Interviewer: The target is argininosuccinate lyase from Alphaproteobacteria, possibly a single domain of it: MKKLLPAASAAALLAFQAPAFAEDLDFLLVNESSADLVEFNVSPASSDSWEENLLDGGYLAPGYEIGVLIADGATTCVYDIRGGFSDGSEAEDFGLDLCELGEYTFTD

The starting binder is a nanobody: QVQLVESGGGLVQPGRSLRLSCAASGYTISGHTMAWYRQAPGKQRELVASINPGNIALYADSVKGRFTISRDNGKNTVYLQMNSLKPEDTAVYYCNVPSEGYWGQGTQVTVSS

Co-folded model of the target and the binder:
């Protein structure tokens, strides 16, 4: 019955996509290192520079966590993350797929 | 002269909403991280939320999912939308430019039945 399948396909064509909204990305930042996190930077992977420090004037102690919301209007999933610590150390992670991560953890 | 002027505080019942505004003058916020802090009597000032120029925000665990920080660079203003307010949210709320150390005068939020 070829003619019935085209009618069903017309219903499937109602899968026309609404314009994709840029999704907000929500994840938990966890400090499981031995030092206070005192700097936190997040930038789209396409950017060659860091956005401003999100923790300026504050810190995230070892064993603590904080919520991160990316609502920059971008459709990209891919971001770079940097942490600066009270002992002078630094951690960077490039090319993270934040659409798939619910949590990012700094460790020693 | 740089001024940060908070407004929108008040007395509300638990479960209600308030929207705080922080209007900046003498300083252009568009390229800078902006933050809201709060201080309850007898407690240390704590970060509530911050937002960078790229609209990436941090939220304290105690407010995540209930509060939303936003900015309107055209109005040189930062907002804090506070939903599902609890008595624990009672505090003076301060707007802040962390990189410069500028602070507003604060606006009182009181959540009480």
């Amino acid at each position: 019955m070829k003619k019935l399948l085209p009618a069903a396909s017309a219903a499937a064509l109602l899968a026309f996509q609404a314009p994709a909204f840029a999704e907000d990305l929500d994840f938990l930042l966890v400090n499981e290192s031995s030092a206070d996190l005192v700097e936190f930077n997040v930038s789209p992977a396409s950017s060659d520079s860091w956005e401003e420090n999100l923790l300026d004037g504050g810190y995230l102690a070892p064993g603590y966590e904080i919520g991160v919301l990316i609502a920059d209007g971008a459709t990209t999933c891919v971001y770079d993350i940097r942490g600066g610590f009270s002992d002078g150390s630094e951690a960077e992670d490039f090319g993270l797929d934040l659409c798939e991560l619910g949590e990012y953890t700094f460790t020693d | 002269q740089v001024q940060l002027v908070e407004s929108g505080g008040g007395l509300v019942q638990p479960g209600r909403s308030l929207r705080l505004s922080c209007a900046a003058s003498g300083y252009t916020i568009s390229g800078h991280t902006m933050a809201w802090y709060r201080q309850a009597p007898g407690k240390q000032r704590e970060l509530v939320a911050s937002i960078n120029p790229g609209n990436i925000a941090l939220y304290a665990d105690s407010v995540k999912g209930r509060f939303t920080i936003s900015r309107d660079n055209g109005k040189n203003t930062v907002y804090l939308q506070m939903n599902s307010l609890k008595p624990e949210d009672t505090a003076v709320y301060y707007c802040n430019v962390p990189s410069e150390g500028y602070w507003g005068q604060g606006t009182q939020v009181t959540v009480s039945s």

How does it sit?

Designer: Mostly through CDR2, numbering sequentially along each chain rather than by an antibody scheme. The backbones of binder Asn55, Ala57 and Tyr59 hydrogen-bond with those of target Ala71, Leu69 and Gly67, while binder Ile56 and Leu58 rest against hydrophobic side chains. Binder Thr33, Tyr37, Ser50 and Pro98 meet the target loop from Glu52 to Gly57. All structures and binding effects here are computed by a model, not measured.

Interviewer: What does P98Y do?

Designer: It ranks far worse. Binder Pro98, in CDR3, lies against target Asp56, and with tyrosine the model finds no reliable pose. The large ring may not fit beside that loop, or proline's rigidity may matter.

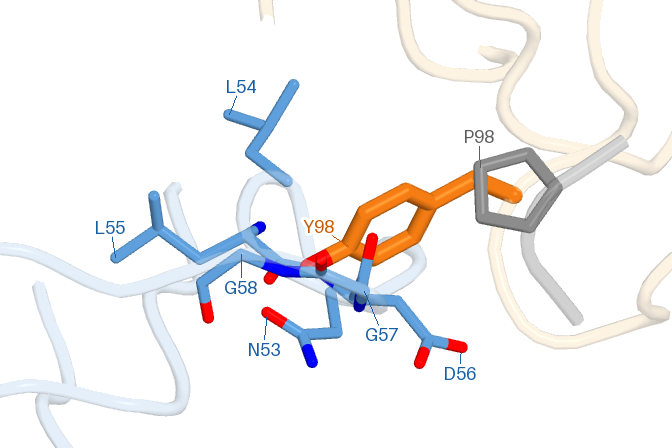
P98Y near target Asp56, with the old side chain gray, the new one orange and target residues blue. The close-ups each come from a single predicted structure, whose polar contacts are dashed; the description keeps to bonds found in a majority of the models.

Interviewer: And Y59I?

Designer: That candidate is superior by the score and becomes the parent. Binder position 59 keeps its backbone bond to target Gly67 but stops touching target Leu69, and binder Leu58 loses target Val68. Those losses don't explain a gain, though a beta-branched residue may suit this strand-like pairing.

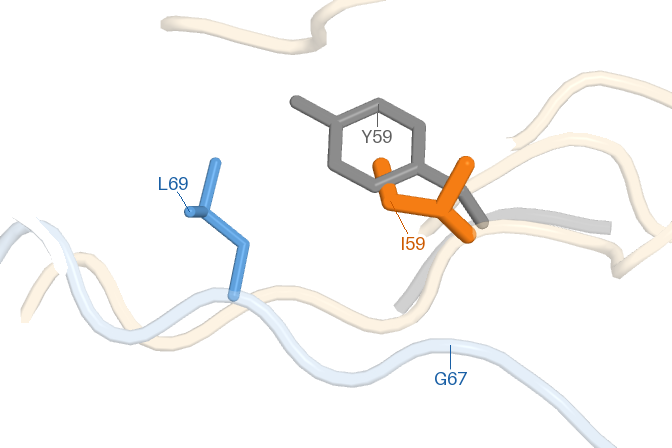
Y59I beside target Gly67 and Leu69.

Interviewer: What about P53D+A57P?

Designer: The pair is much less likely to bind, by the model, and cannot be placed with confidence. In CDR2, Pro53 touches target Glu52, where aspartate would bring a like charge. Proline at binder 57 lacks the amide hydrogen for pairing with target Leu69. Either edit could be responsible.

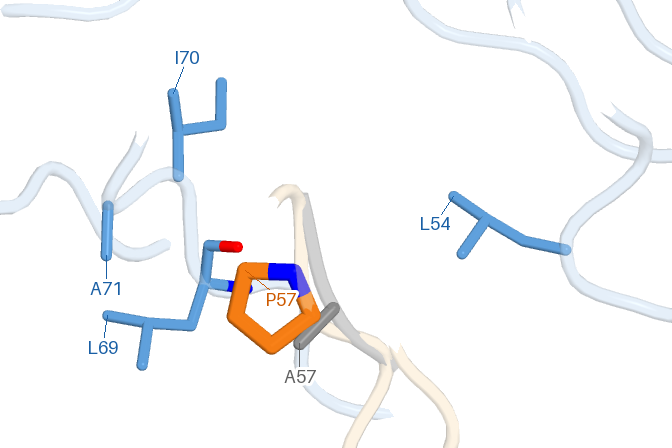
A57P near target Leu69 and Ile70.

Interviewer: How does L58F+S99Y fare?

Designer: Far worse in rank, with no dependable pose. Binder Leu58 nestles among target Phe40, Leu54, Leu55 and Ile66, while CDR3's Ser99 only grazes target Asp56. Crowding at 58 is plausible, but the two edits aren't separated.

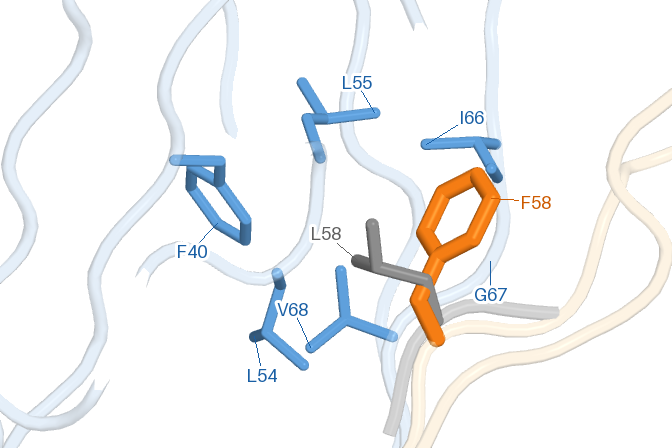
L58F among target Phe40, Leu54, Leu55 and Ile66.

Interviewer: And P53S+L58P?

Designer: Binding is predicted to be much weaker, and the placement is uncertain. The binder gives up both the proline against target Glu52 and the leucine in the hydrophobic pocket. Proline at 58 could also distort the paired backbone, though neither edit can be blamed alone.

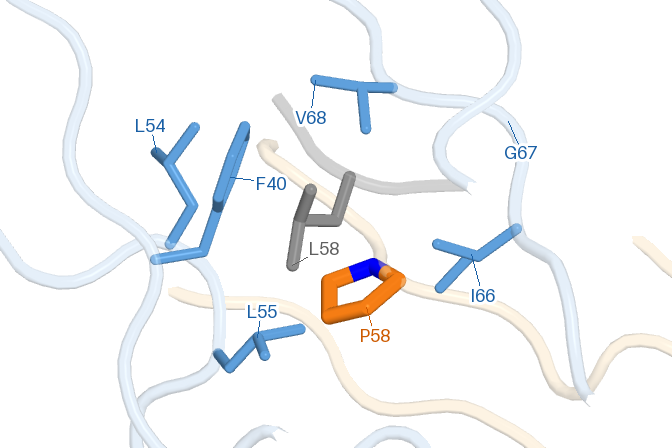
L58P with target Phe40, Leu54, Leu55 and Ile66.

Interviewer: What happens with L58Y?

Designer: It is computed to be highly unfavorable. No trustworthy pose remains, and this time the change at binder 58 stands alone. I infer that the target pocket around Phe40 and Leu55 suits leucine's shape better than a rigid ring with a polar hydroxyl.

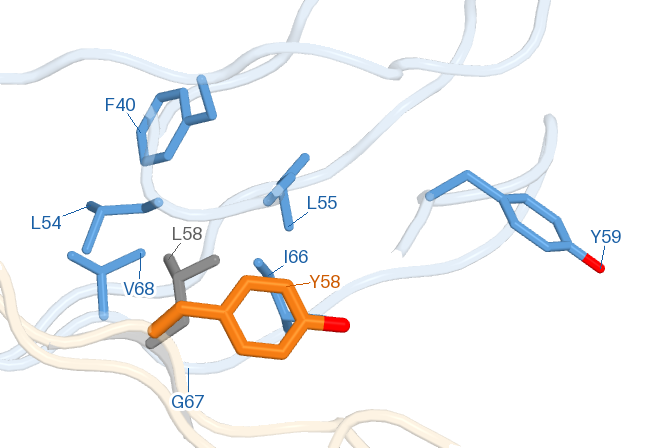
L58Y amid target Phe40, Leu54, Leu55 and Ile66.

Interviewer: How about P98L+S99H?

Designer: It ranks worse. Binder Leu98 still contacts target Asp56, and binder His99 now leans on that aspartate and hydrogen-bonds to it. Elsewhere, binder Leu58 regains target Val68, while binder Pro53 loses target Glu52. Perhaps losing the proline at 98 outweighs the new bond, but the contacts don't settle it.

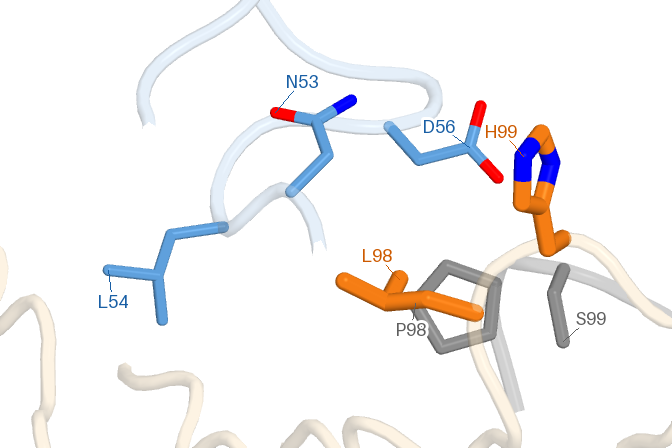
P98L+S99H beside target Asn53, Leu54 and Asp56.

Interviewer: What does I56N do?

Designer: The candidate is far inferior by the score. Binder Ile56 sits against target Val42, Leu54 and Ile70, and with asparagine the model cannot settle on a pose. A polar amide probably finds too few hydrogen-bond partners among those greasy side chains.

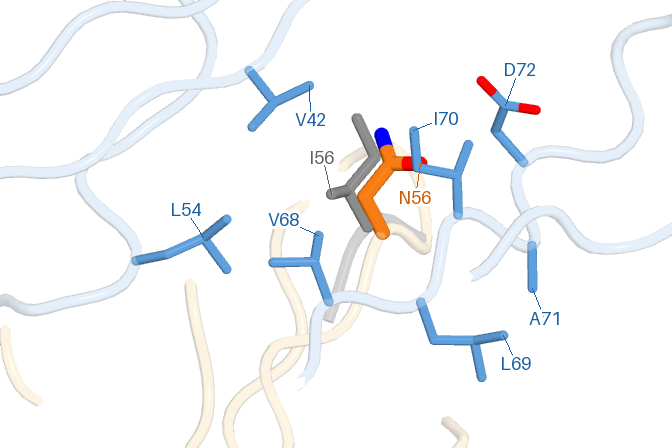
I56N near target Val42, Leu54 and Ile70.

Interviewer: And H32R+A57S?

Designer: This is predicted to bind much more tightly and becomes the parent. In CDR1, His32 only brushes target Glu52, whereas Arg32 forms a salt bridge with it. Binder Ser57 keeps the backbone bond to target Leu69. Binder Leu58 picks up target Val68, and binder Pro53 leaves target Glu52. The charge pair is an attractive explanation, but the edits arrive together.

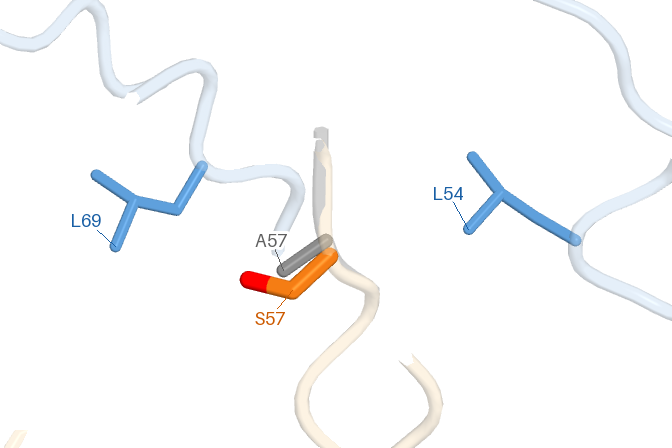
A57S beside target Leu54 and Leu69.

Interviewer: What about S57N?

Designer: It ranks far worse. Binder Asn57 makes the same backbone bond to target Leu69 as serine, so the contacts leave the drop unexplained. Asparagine's weaker preference for extended backbones might contribute.

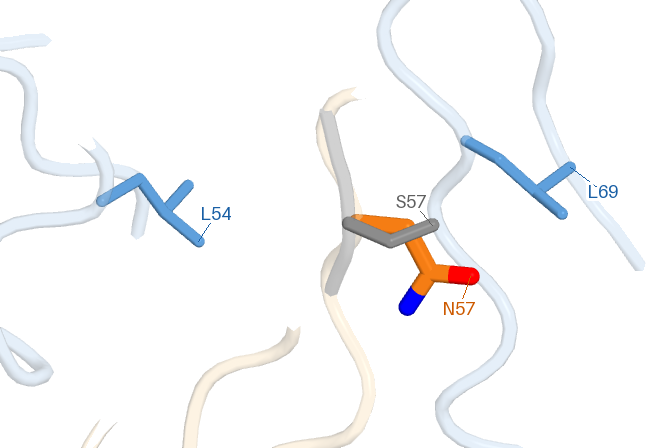
S57N next to target Leu54 and Leu69.

Interviewer: How does G54I fare?

Designer: By the model it is more likely to bind, so it is the new parent. CDR2's Gly54 hardly reaches target Glu51 and Asp72, but isoleucine lies against both and against target Pro44. Binder Ile59 also settles against target Gly67, while binder Thr33 loses a hydrogen bond to the backbone of target Asn53. Filling vacant space probably more than repays that loss.

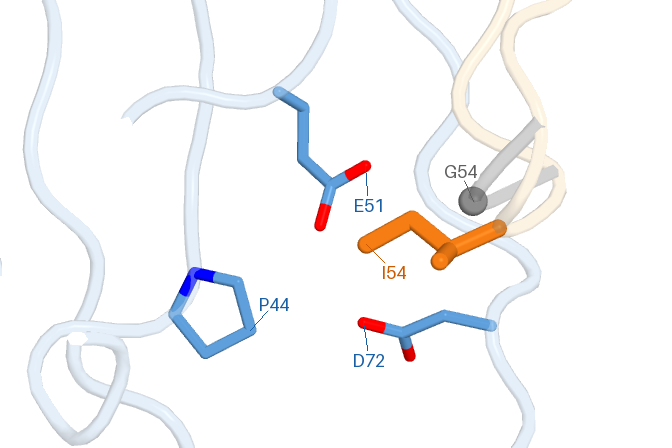
G54I with target Pro44, Glu51 and Asp72.

Interviewer: And T33Y?

Designer: That is computed to be strongly unfavorable, leaving no credible pose. Binder Thr33 hydrogen-bonds to target Glu52 through both backbone and side chain. Tyrosine carries its hydroxyl much farther out, so it likely breaks that arrangement and crowds the loop.

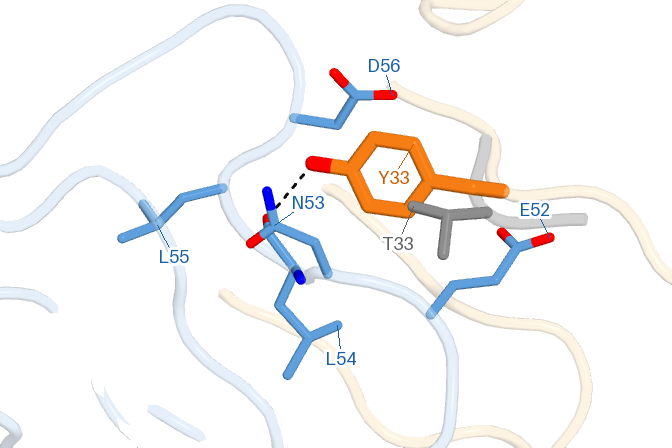
T33Y beside target Glu52, Asn53 and Leu54.

Interviewer: What happens with I59P?

Designer: Predicted binding is much weaker. Binder Ile59 bonds to the backbone of target Gly67, but proline, having no amide hydrogen, loses that bond and only skims target Ile66 and Gly67. Binder Leu58 also loses target Ile66, suggesting that the disruption spreads to the pocket.

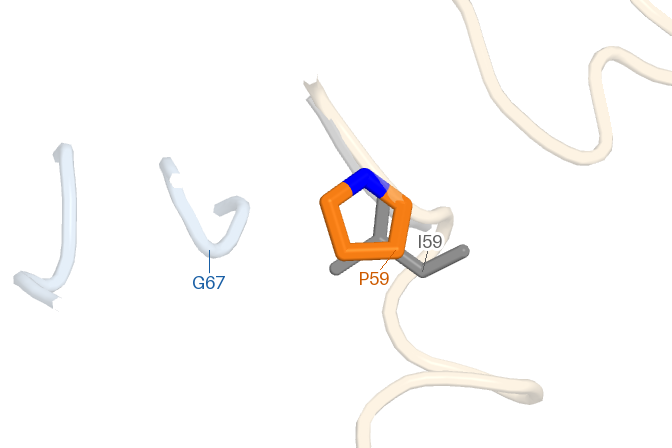
I59P beside target Gly67.

Interviewer: How about S57K+I59Y?

Designer: It is inferior by the score. Both binder positions keep their backbone bonds, and both new side chains touch target Leu69, though 59 no longer lies snugly against target Gly67. The result fits the earlier preference for isoleucine over tyrosine, but lysine's share is unknown.

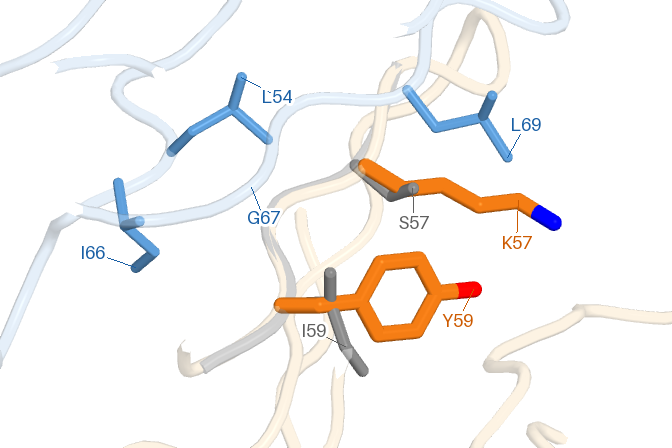
S57K+I59Y near target Gly67 and Leu69.

Interviewer: And S99V?

Designer: It ranks about the same, and the parent stays. Binder Ser99 just grazes target Asp56, and valine merely adds a faint contact with target Glu52. This position seems too peripheral for a small substitution to matter.

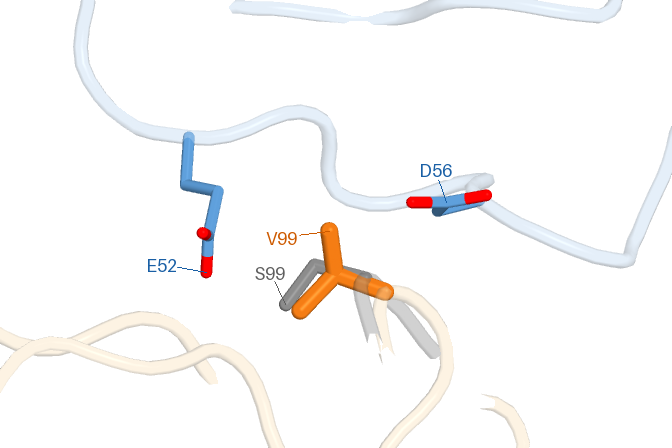
S99V near target Glu52 and Asp56.

Interviewer: What does R32F do?

Designer: The model makes it less likely to bind. Binder Phe32 still touches target Glu52 but cannot form arginine's salt bridge. With only this position changed, the result supports a role for positive charge there.

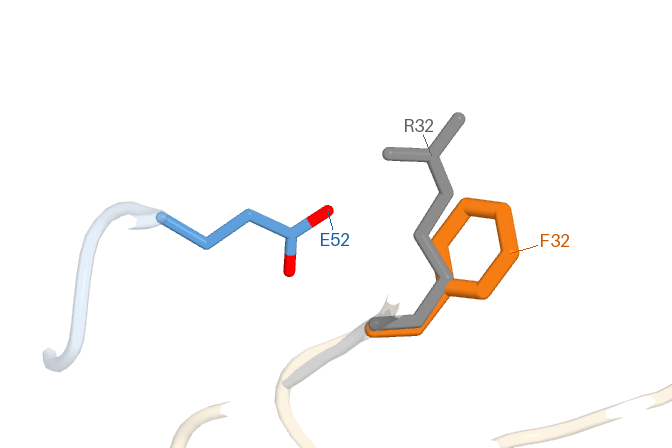
R32F beside target Glu52.

Interviewer: Where does that leave the design?

Designer: The best carries H32R+G54I+A57S+Y59I. It ranks far better than the start, with a confidently predicted interface, although real binding is unknown.

Its sequence is: QVQLVESGGGLVQPGRSLRLSCAASGYTISGRTMAWYRQAPGKQRELVASINPINISLIADSVKGRFTISRDNGKNTVYLQMNSLKPEDTAVYYCNVPSEGYWGQGTQVTVSS

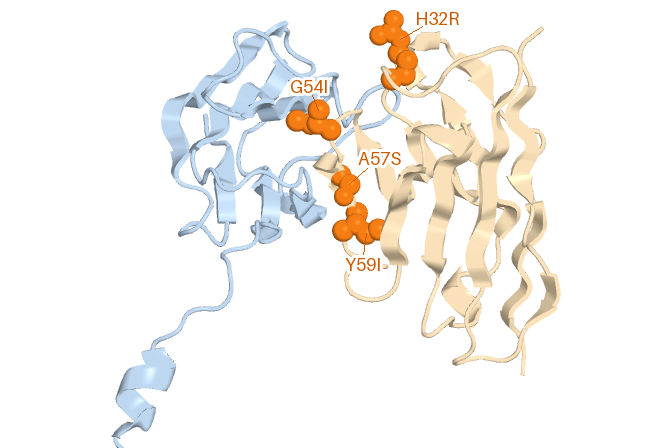
The whole final complex, with the target pale blue, the binder pale orange and side chains that differ from the start as orange spheres.

Interviewer: So what does this target want from a binder?

Designer: The predictions favor a CDR2 whose backbone pairs with target Gly67, Leu69 and Ala71, with aliphatic side chains alongside: Ile56 against target Val42 and Ile70, Leu58 in the pocket around target Phe40, and Ile54 reaching target Pro44. Serine at binder 57 and isoleucine at 59 suit the pairing. Target Glu52 is best met by positively charged Arg32 and the small hydroxyl side chain of Thr33, and target Asp56 by Pro98.

The best design also retains framework contacts, including binder Tyr37 bonding to the target loop's backbone and binder Lys64 forming a salt bridge with target Asp26, though no candidate tests them. The predictions argue against proline in the paired stretch, asparagine at binder 56 or 57, and aromatic rings at binder 32, 33, 58 or 98.